Client: The target is a type II toxin-antitoxin system RelE/ParE family toxin from Cryosericum: MRVLVKDSVYKDLLGLEKDRKRQGVLLDAAIQGISEQHSGAIKKLKGGLKNYYRLELGNIRVIYYRRGDEAIIVRIGNRKDVYR
The starting antibody Fv is: VH: QVQLTESGPGLVAPSQSLSITCTVSGFSLTNYAVHWVRQPPGKGLEWLVVILIRGRTYYNSALKSRLSISKDNSKSQVFLKMNSLQTDDTAMYYCARGYAMDYWGQGTTLTVSS VL: DIELTQSPATLSVTPGDSVSLSCRASQSRFINIHWYQQKSHESPRLLIKYDSSLESGIPSRFSGSGSGTDFTLSINSVETEDFGMYFCQQSSNFLFTFGGGTKLEIK

The predicted pose of the binder on its target:
Amino acid sequence: MRVLVKDSVYKDLLGLEKDRKRQGVLLDAAIQGISEQHSGAIKKLKGGLKNYYRLELGNIRVIYYRRGDEAIIVRIGNRKDVYR
Amino acid sequence: QVQLTESGPGLVAPSQSLSITCTVSGFSLTNYAVHWVRQPPGKGLEWLVVILIRGRTYYNSALKSRLSISKDNSKSQVFLKMNSLQTDDTAMYYCARGYAMDYWGQGTTLTVSS
Amino acid sequence: DIELTQSPATLSVTPGDSVSLSCRASQSRFINIHWYQQKSHESPRLLIKYDSSLESGIPSRFSGSGSGTDFTLSINSVETEDFGMYFCQQSSNFLFTFGGGTKLEIK
Repeated sequence: MRVLVKDSVYKDLLGLEKDRKRQGVLLDAAIQGISEQHSGAIKKLKGGLKNYYRLELGNIRVIYYRRGDEAIIVRIGNRKDVYR
Repeated sequence: QVQLTESGPGLVAPSQSLSITCTVSGFSLTNYAVHWVRQPPGKGLEWLVVILIRGRTYYNSALKSRLSISKDNSKSQVFLKMNSLQTDDTAMYYCARGYAMDYWGQGTTLTVSS
Repeated sequence: DIELTQSPATLSVTPGDSVSLSCRASQSRFINIHWYQQKSHESPRLLIKYDSSLESGIPSRFSGSGSGTDFTLSINSVETEDFGMYFCQQSSNFLFTFGGGTKLEIK
């Protein structure tokens, strides 16, 4: 599955992790988990948000939108902060 | 259907280098990460290294200076090299698929002995 | 680096007992725990992924729970085929770590 990253995610990463290397590692984990389609870590979102999904990486939540064979990461954050 | 098979030299002398190959089938190396993990006789599991779908690599920090990993996606092969072998590198060496290591090879034994 | 401490090192039980195996992490941030079984002369086998998700083909008597730094593998009514080694493993920031293992043996 091809994974794209929305610009807002880079701002989310700054709030999560101050070190740029660790920001890159976290983004790699998000991309890899979505690419592999790990059902145990992926949940479908409720509430009329069709085609929105959540990848779970410990206390970190990655929100992405699926469009055909593409996934677009739109948010990343702690479980308390990732939902507005 | 998903299979991973390790192949290596079996016996090597100290100070030599290890080269082992993981041949995979039933999945593409463009879709799954692959790890190397070792297990000394009668001991626990030790993670060595991972190669991601786009070729980025992450290493066990204690062993990083002696390890390298590469892959050939078209041949469905992942390669591990380890330099400066010592007797305490004697172990079963496994390759495993995916971030959660859902499939493992049968392993290949390496003995480092003079 | 994140260290994983498994306890007990050895657990002796009678078939039919229910047991819990502990895995404690030195840190809680960005951590998921996966659980593996390894029988004598076999490769490890994934049981539980992402803390609590049962892997396909694994009996429902196995379950995973926990969060933060404390994680548990539970086996409801141990069967004779369940004896062997159990390892927890964290997968955070591509720095993978295995625990030292718990041996489940017949009493």

Consultant: All structures and outcomes here are computed predictions, not experimental measurements.

Client: Round one puts glycine in place of H:Tyr32 and proline in place of H:Gly98, numbering sequentially along the heavy (H:) and light (L:) chains. The tyrosine rests against target Glu36, which the glycine only grazes. Is affinity intact?

Consultant: No, predicted affinity drops, and no reliable pose emerges. Losing the ring or stiffening the loop could be responsible.

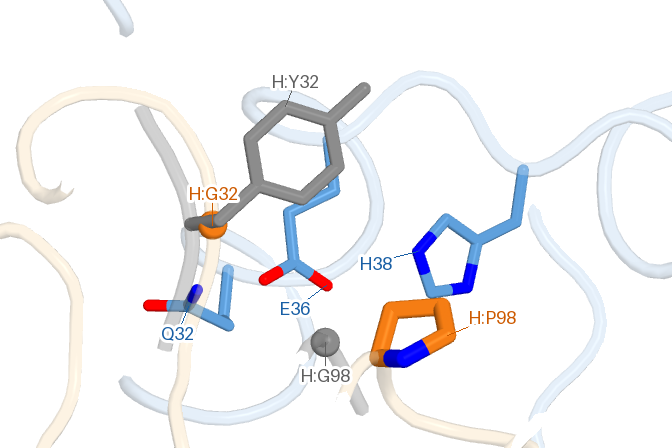
Glycine at H:32 and proline at H:98 near target Gln32, Glu36 and His38, with old side chains gray, new ones orange and target residues blue. These views use one predicted model apiece and draw its polar contacts as dashes; the text counts only contacts that most of the models share.

Client: Can you help me understand how aspartate in place of H:Tyr32 and asparagine in place of L:Tyr50 affect recognition?

Consultant: Besides the Glu36 contact, this involves L:Tyr50, which hydrogen-bonds to target His38 and lies against it and Ala41. Predicted recognition suffers badly, leaving the pose uncertain. Aspartate may repel the similarly charged Glu36.

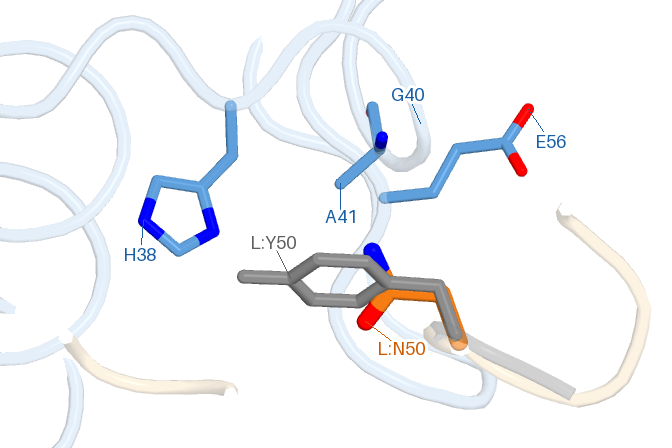
Asparagine at L:50, overlaid on the earlier pose near target His38 and Ala41.

Client: Identify the impact of aspartate in place of H:Tyr32 with glycine in place of H:Ala33, whose backbone hydrogen-bonds to target Glu36.

Consultant: Predicted binding strength decreases sharply, without a dependable pose. Charge repulsion is again plausible, and glycine may loosen the backbone that holds Glu36.

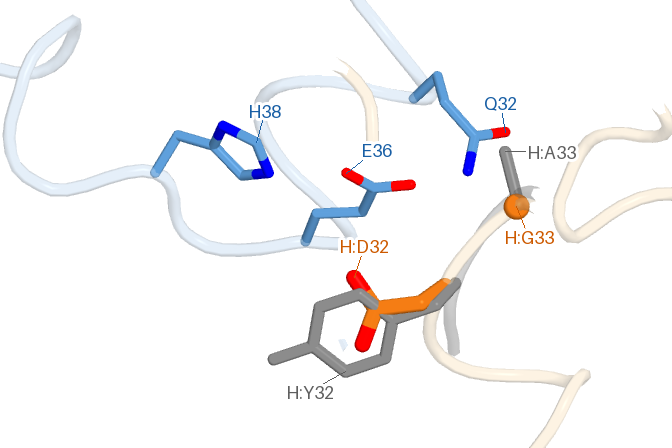
Aspartate at H:32 and glycine at H:33, overlaid on the earlier pose near target Gln32 and Glu36.

Client: Is serine in place of H:Gly98, with proline in place of H:Tyr99, deleterious?

Consultant: The glycine skims target Glu36, and the tyrosine's backbone hydrogen-bonds to it. Yes, the pair is predicted to be highly deleterious, with no settled pose. Proline lacks a backbone NH and may break that bond.

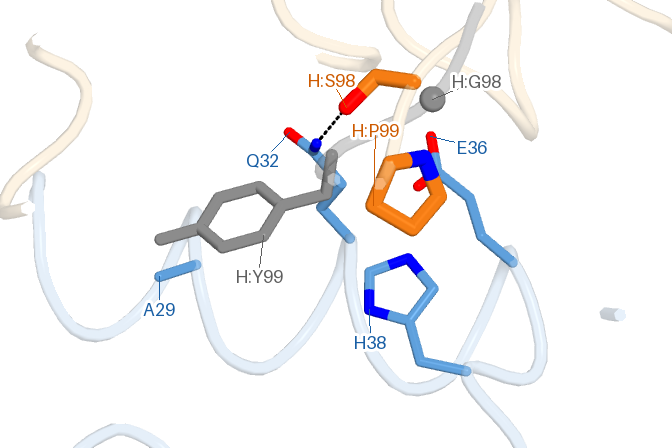
Serine at H:98 and proline at H:99 near target Gln32, Glu36 and His38.

Client: Does affinity survive glutamate in place of H:Ala33, by target Glu36, and lysine in place of H:Arg56, which forms a salt bridge with target Asp28?

Consultant: No, predicted affinity drops steeply, and the pose is unresolved. Lysine keeps the positive charge, so I suspect the bulkier, acidic glutamate, though neither mutation is isolated.

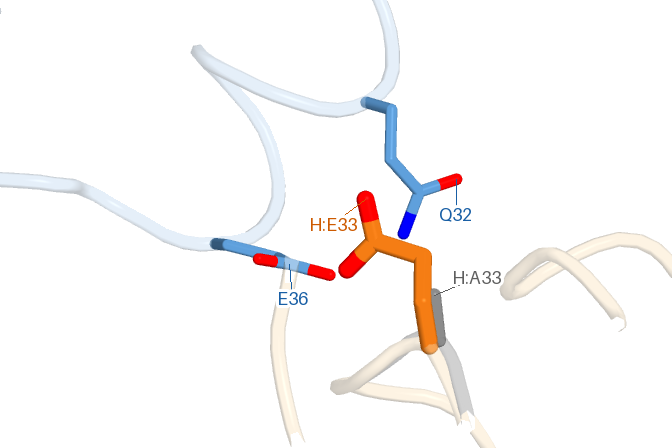
Glutamate at H:33, overlaid on the earlier pose near target Gln32 and Glu36.

Client: I wonder how recognition responds to valine in place of H:Ala33 and lysine in place of H:Tyr58.

Consultant: The alanine's backbone holds target Glu36, while the tyrosine covers Val25 and hydrogen-bonds to Asp28. Modelled recognition suffers greatly, with no trustworthy pose. Valine may crowd its site, and lysine offers Val25 no ring.

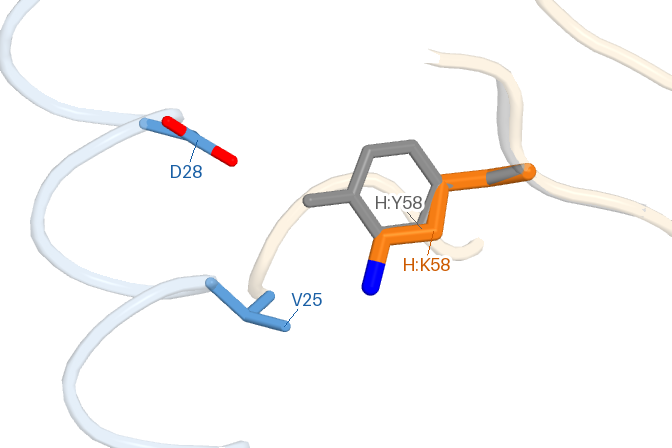
Lysine at H:58, overlaid on the earlier pose near target Val25 and Asp28.

Client: What is the impact of phenylalanine in place of H:Tyr58, the partner of target Val25 and Asp28, and serine in place of L:Lys49, a framework residue brushing target Ser39 and Gly40?

Consultant: Predicted binding strength is about the same, but the pose differs. Phenylalanine now grazes target Met1 and Ser35, and serine Lys21. Such faint contacts don't explain the result.

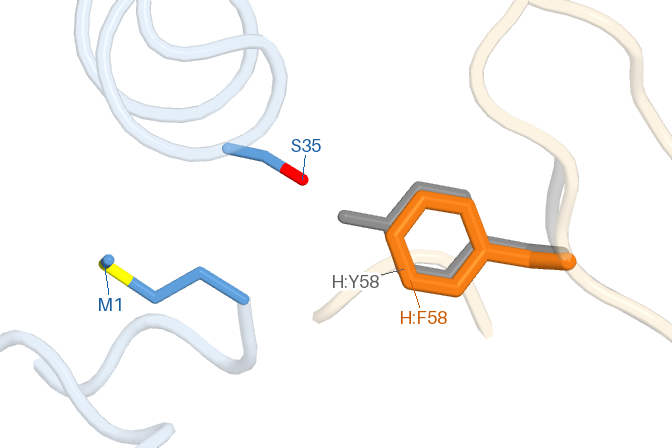
Phenylalanine at H:58 near target Met1 and Ser35, with the old binder overlaid on the new pose.

Client: Is it harmful to put leucine in place of H:Gly98, at the edge of target Glu36, and histidine in place of L:Tyr50, against target His38 and Ala41?

Consultant: Yes, very harmful in the predictions, which find no convincing pose. Every replacement of H:Gly98 has accompanied a loss, so room there may be scarce.

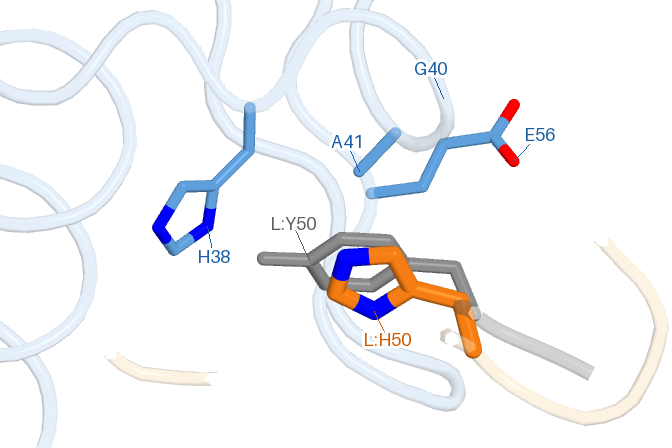
Histidine at L:50 near target His38, Gly40, Ala41 and Glu56.

Client: Do threonine in place of H:Ala100 and valine in place of L:Arg29 leave affinity intact?

Consultant: The alanine lightly touches target His38. The arginine forms a salt bridge with Glu17 and hydrogen-bonds to Leu16's backbone. No, computed affinity falls far, and the pose is in doubt. Valine's side chain can make neither bond, though threonine may also contribute.

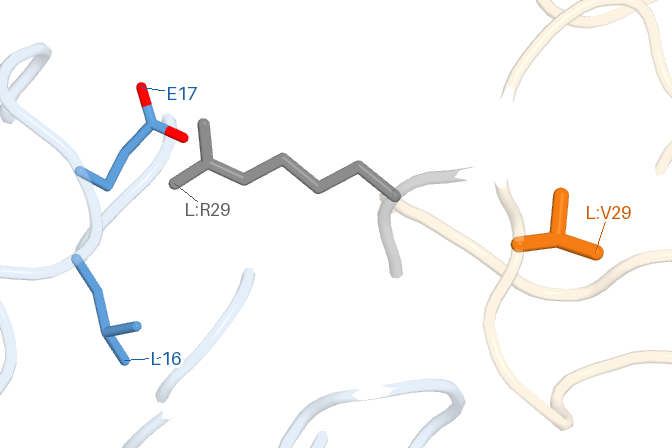
Valine at L:29, overlaid on the earlier pose near target Leu16 and Glu17.

Client: Help me understand threonine in place of L:Asn32 with asparagine in place of L:Tyr50, the partner of target His38 and Ala41.

Consultant: L:Asn32 leans on target Leu57 and hydrogen-bonds to Gly58's backbone. Predicted recognition looks essentially the same. Threonine makes no lasting contact and the new asparagine just reaches His38, so both original residues seem dispensable. That points toward the aspartate in round two.

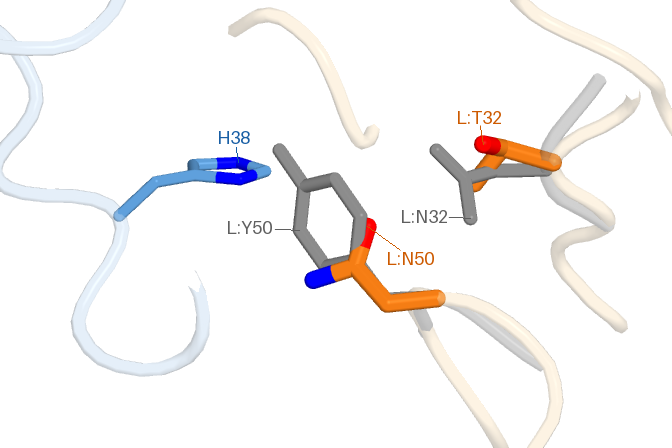
Asparagine at L:50 and threonine at L:32 with target His38, the old binder overlaid on the new pose.

Client: Identify the impact of methionine in place of L:Tyr50, by target His38 and Ala41, and tryptophan in place of L:Phe94, which sits against target Val25, Asp28 and Ala29.

Consultant: Predicted binding strength is essentially unaffected. Methionine keeps Ala41, and tryptophan meets Ala29 and Gln32. L:Arg29 loses its salt bridge, and L:Phe30 leaves target Leu26. The new packing may offset those losses.

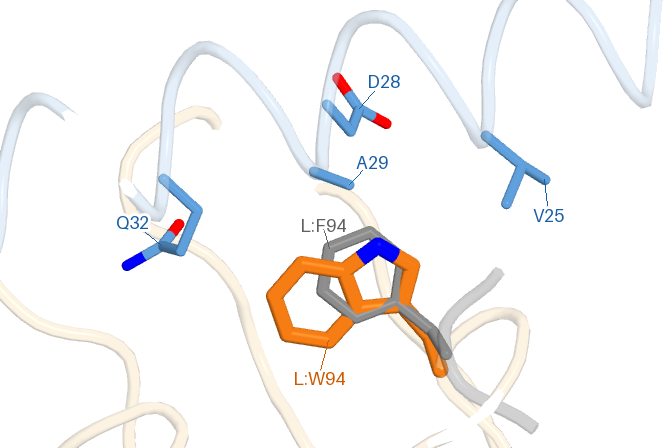
Tryptophan at L:94 near target Val25, Asp28, Ala29 and Gln32.

Client: Is valine in place of H:Ala33, by target Glu36, deleterious alongside threonine in place of L:Asn32, by target Leu57 and Gly58?

Consultant: Yes, severely so in the predictions, with no firm pose. This threonine was tolerated in round ten, so valine is the likelier cause, perhaps by displacing the backbone from Glu36. The starting design remains the best design so far.

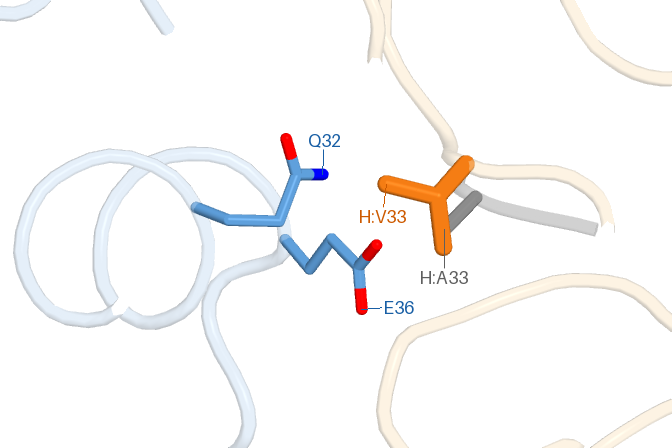
Valine at H:33 near target Gln32 and Glu36.

Client: Does affinity hold with phenylalanine in place of H:Tyr58 and tyrosine in place of L:Phe94? Both old residues touch target Val25 and Asp28, and L:Phe94 also Ala29.

Consultant: Predicted affinity actually increases, and both mutations carry forward. In a shifted pose, phenylalanine keeps Val25, while tyrosine hydrogen-bonds to Ala29's backbone and nestles against Ala29, Gln32 and His38. H:Arg54 gains a salt bridge to Asp28, though L:Arg29 loses its own to Glu17. The new hydroxyl may help, but the shift blurs the credit.

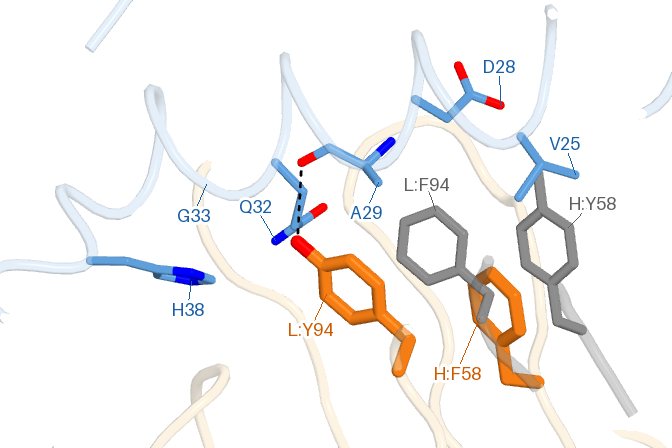
Tyrosine at L:94 and phenylalanine at H:58 near target Val25, Asp28, Ala29, Gln32 and His38.

Client: I wonder what tryptophan in place of H:Tyr99 and methionine in place of L:Asn32 do to recognition.

Consultant: In the best design so far, the tyrosine touches target His38 and holds Glu36 through its backbone, while the asparagine has no stable partner. Predicted recognition improves greatly, and both mutations stay. The pose shifts again. Tryptophan keeps the Glu36 bond and spreads across Val25, Asp28, Ala29 and Gln32, and methionine reaches Ala29 and Leu57. H:Asn31 and H:Tyr32 gain hydrogen bonds to Ser35 and Glu36, while H:Arg54 loses its salt bridge. Together, the two greasier side chains probably bury more of the target's helix.

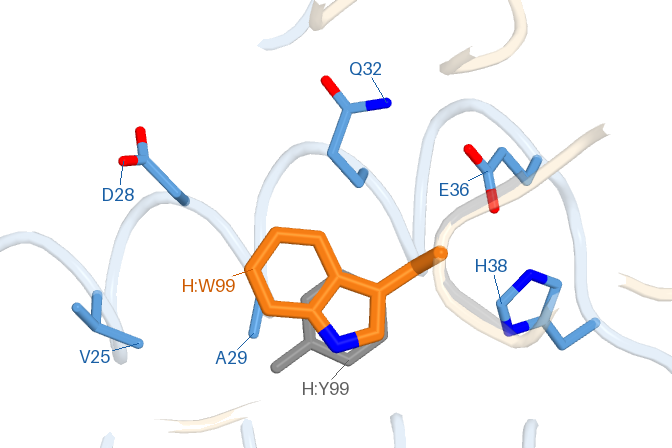
Tryptophan at H:99 near target Val25, Asp28, Ala29, Gln32 and Glu36, with the old binder overlaid on the new pose.

Client: What is the impact of phenylalanine in place of H:Tyr32 and tyrosine in place of H:Phe58?

Consultant: H:Tyr32 now lies against target Glu36 and hydrogen-bonds to its backbone, while H:Phe58 hardly meets Asp28. Predicted binding strength increases, and both are kept. H:Phe32 retains the packing without the bond. The restored H:Tyr58 rests on Val25 and Asp28 and hydrogen-bonds to the latter, while L:Asn93 gains target Glu17, Arg22 and Val25. A hydroxyl may be more useful at H:58 than at H:32, though the mutations come together.

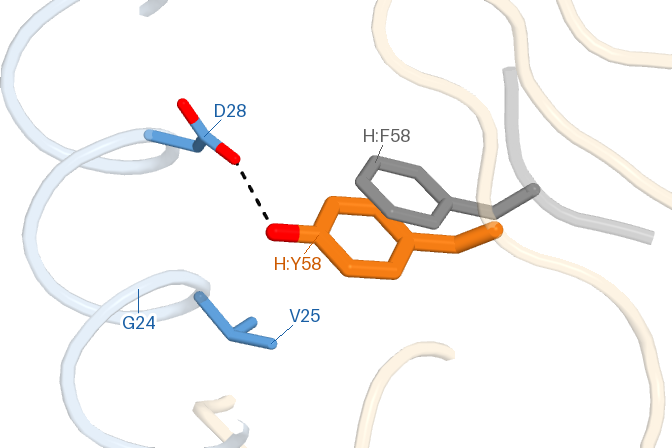
Tyrosine at H:58 near target Gly24, Val25 and Asp28.

Client: Which design is best overall?

Consultant: This one, predicted to bind far better than the start, with a confidently modelled interface. It carries H:Phe32, H:Trp99, L:Met32 and L:Tyr94: VH: QVQLTESGPGLVAPSQSLSITCTVSGFSLTNFAVHWVRQPPGKGLEWLVVILIRGRTYYNSALKSRLSISKDNSKSQVFLKMNSLQTDDTAMYYCARGWAMDYWGQGTTLTVSS VL: DIELTQSPATLSVTPGDSVSLSCRASQSRFIMIHWYQQKSHESPRLLIKYDSSLESGIPSRFSGSGSGTDFTLSINSVETEDFGMYFCQQSSNYLFTFGGGTKLEIK

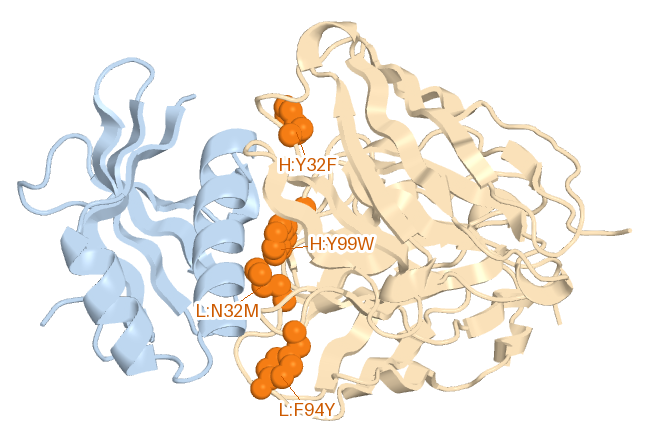
The whole final complex, with the target pale blue, the binder pale orange and side chains that differ from the start as orange spheres.

Client: What does this target want from a binder?

Consultant: The predictions favor covering its helix from Val25 to Glu36. Hold Glu36 with the backbones of H:Ala33 and H:Trp99, with an aromatic ring at H:32 alongside. Lay the tryptophan and H:Leu52 over target Asp28 and Gln32, and give Asp28 polar partners in H:Arg56 and H:Tyr58.

On the light chain, they favor hydrophobic L:Met32 and L:Phe30 against target Leu57 and Ile60, and L:Arg29 bonding to Leu16's backbone. L:94 suits an aromatic residue, here a tyrosine that ends up hydrogen-bonded to target Arg22. L:50 seems more forgiving.

They disfavor acidic residues near Glu36, replacing H:Ala33 or H:Gly98, and proline at H:99, although each of those warnings rests on paired mutations.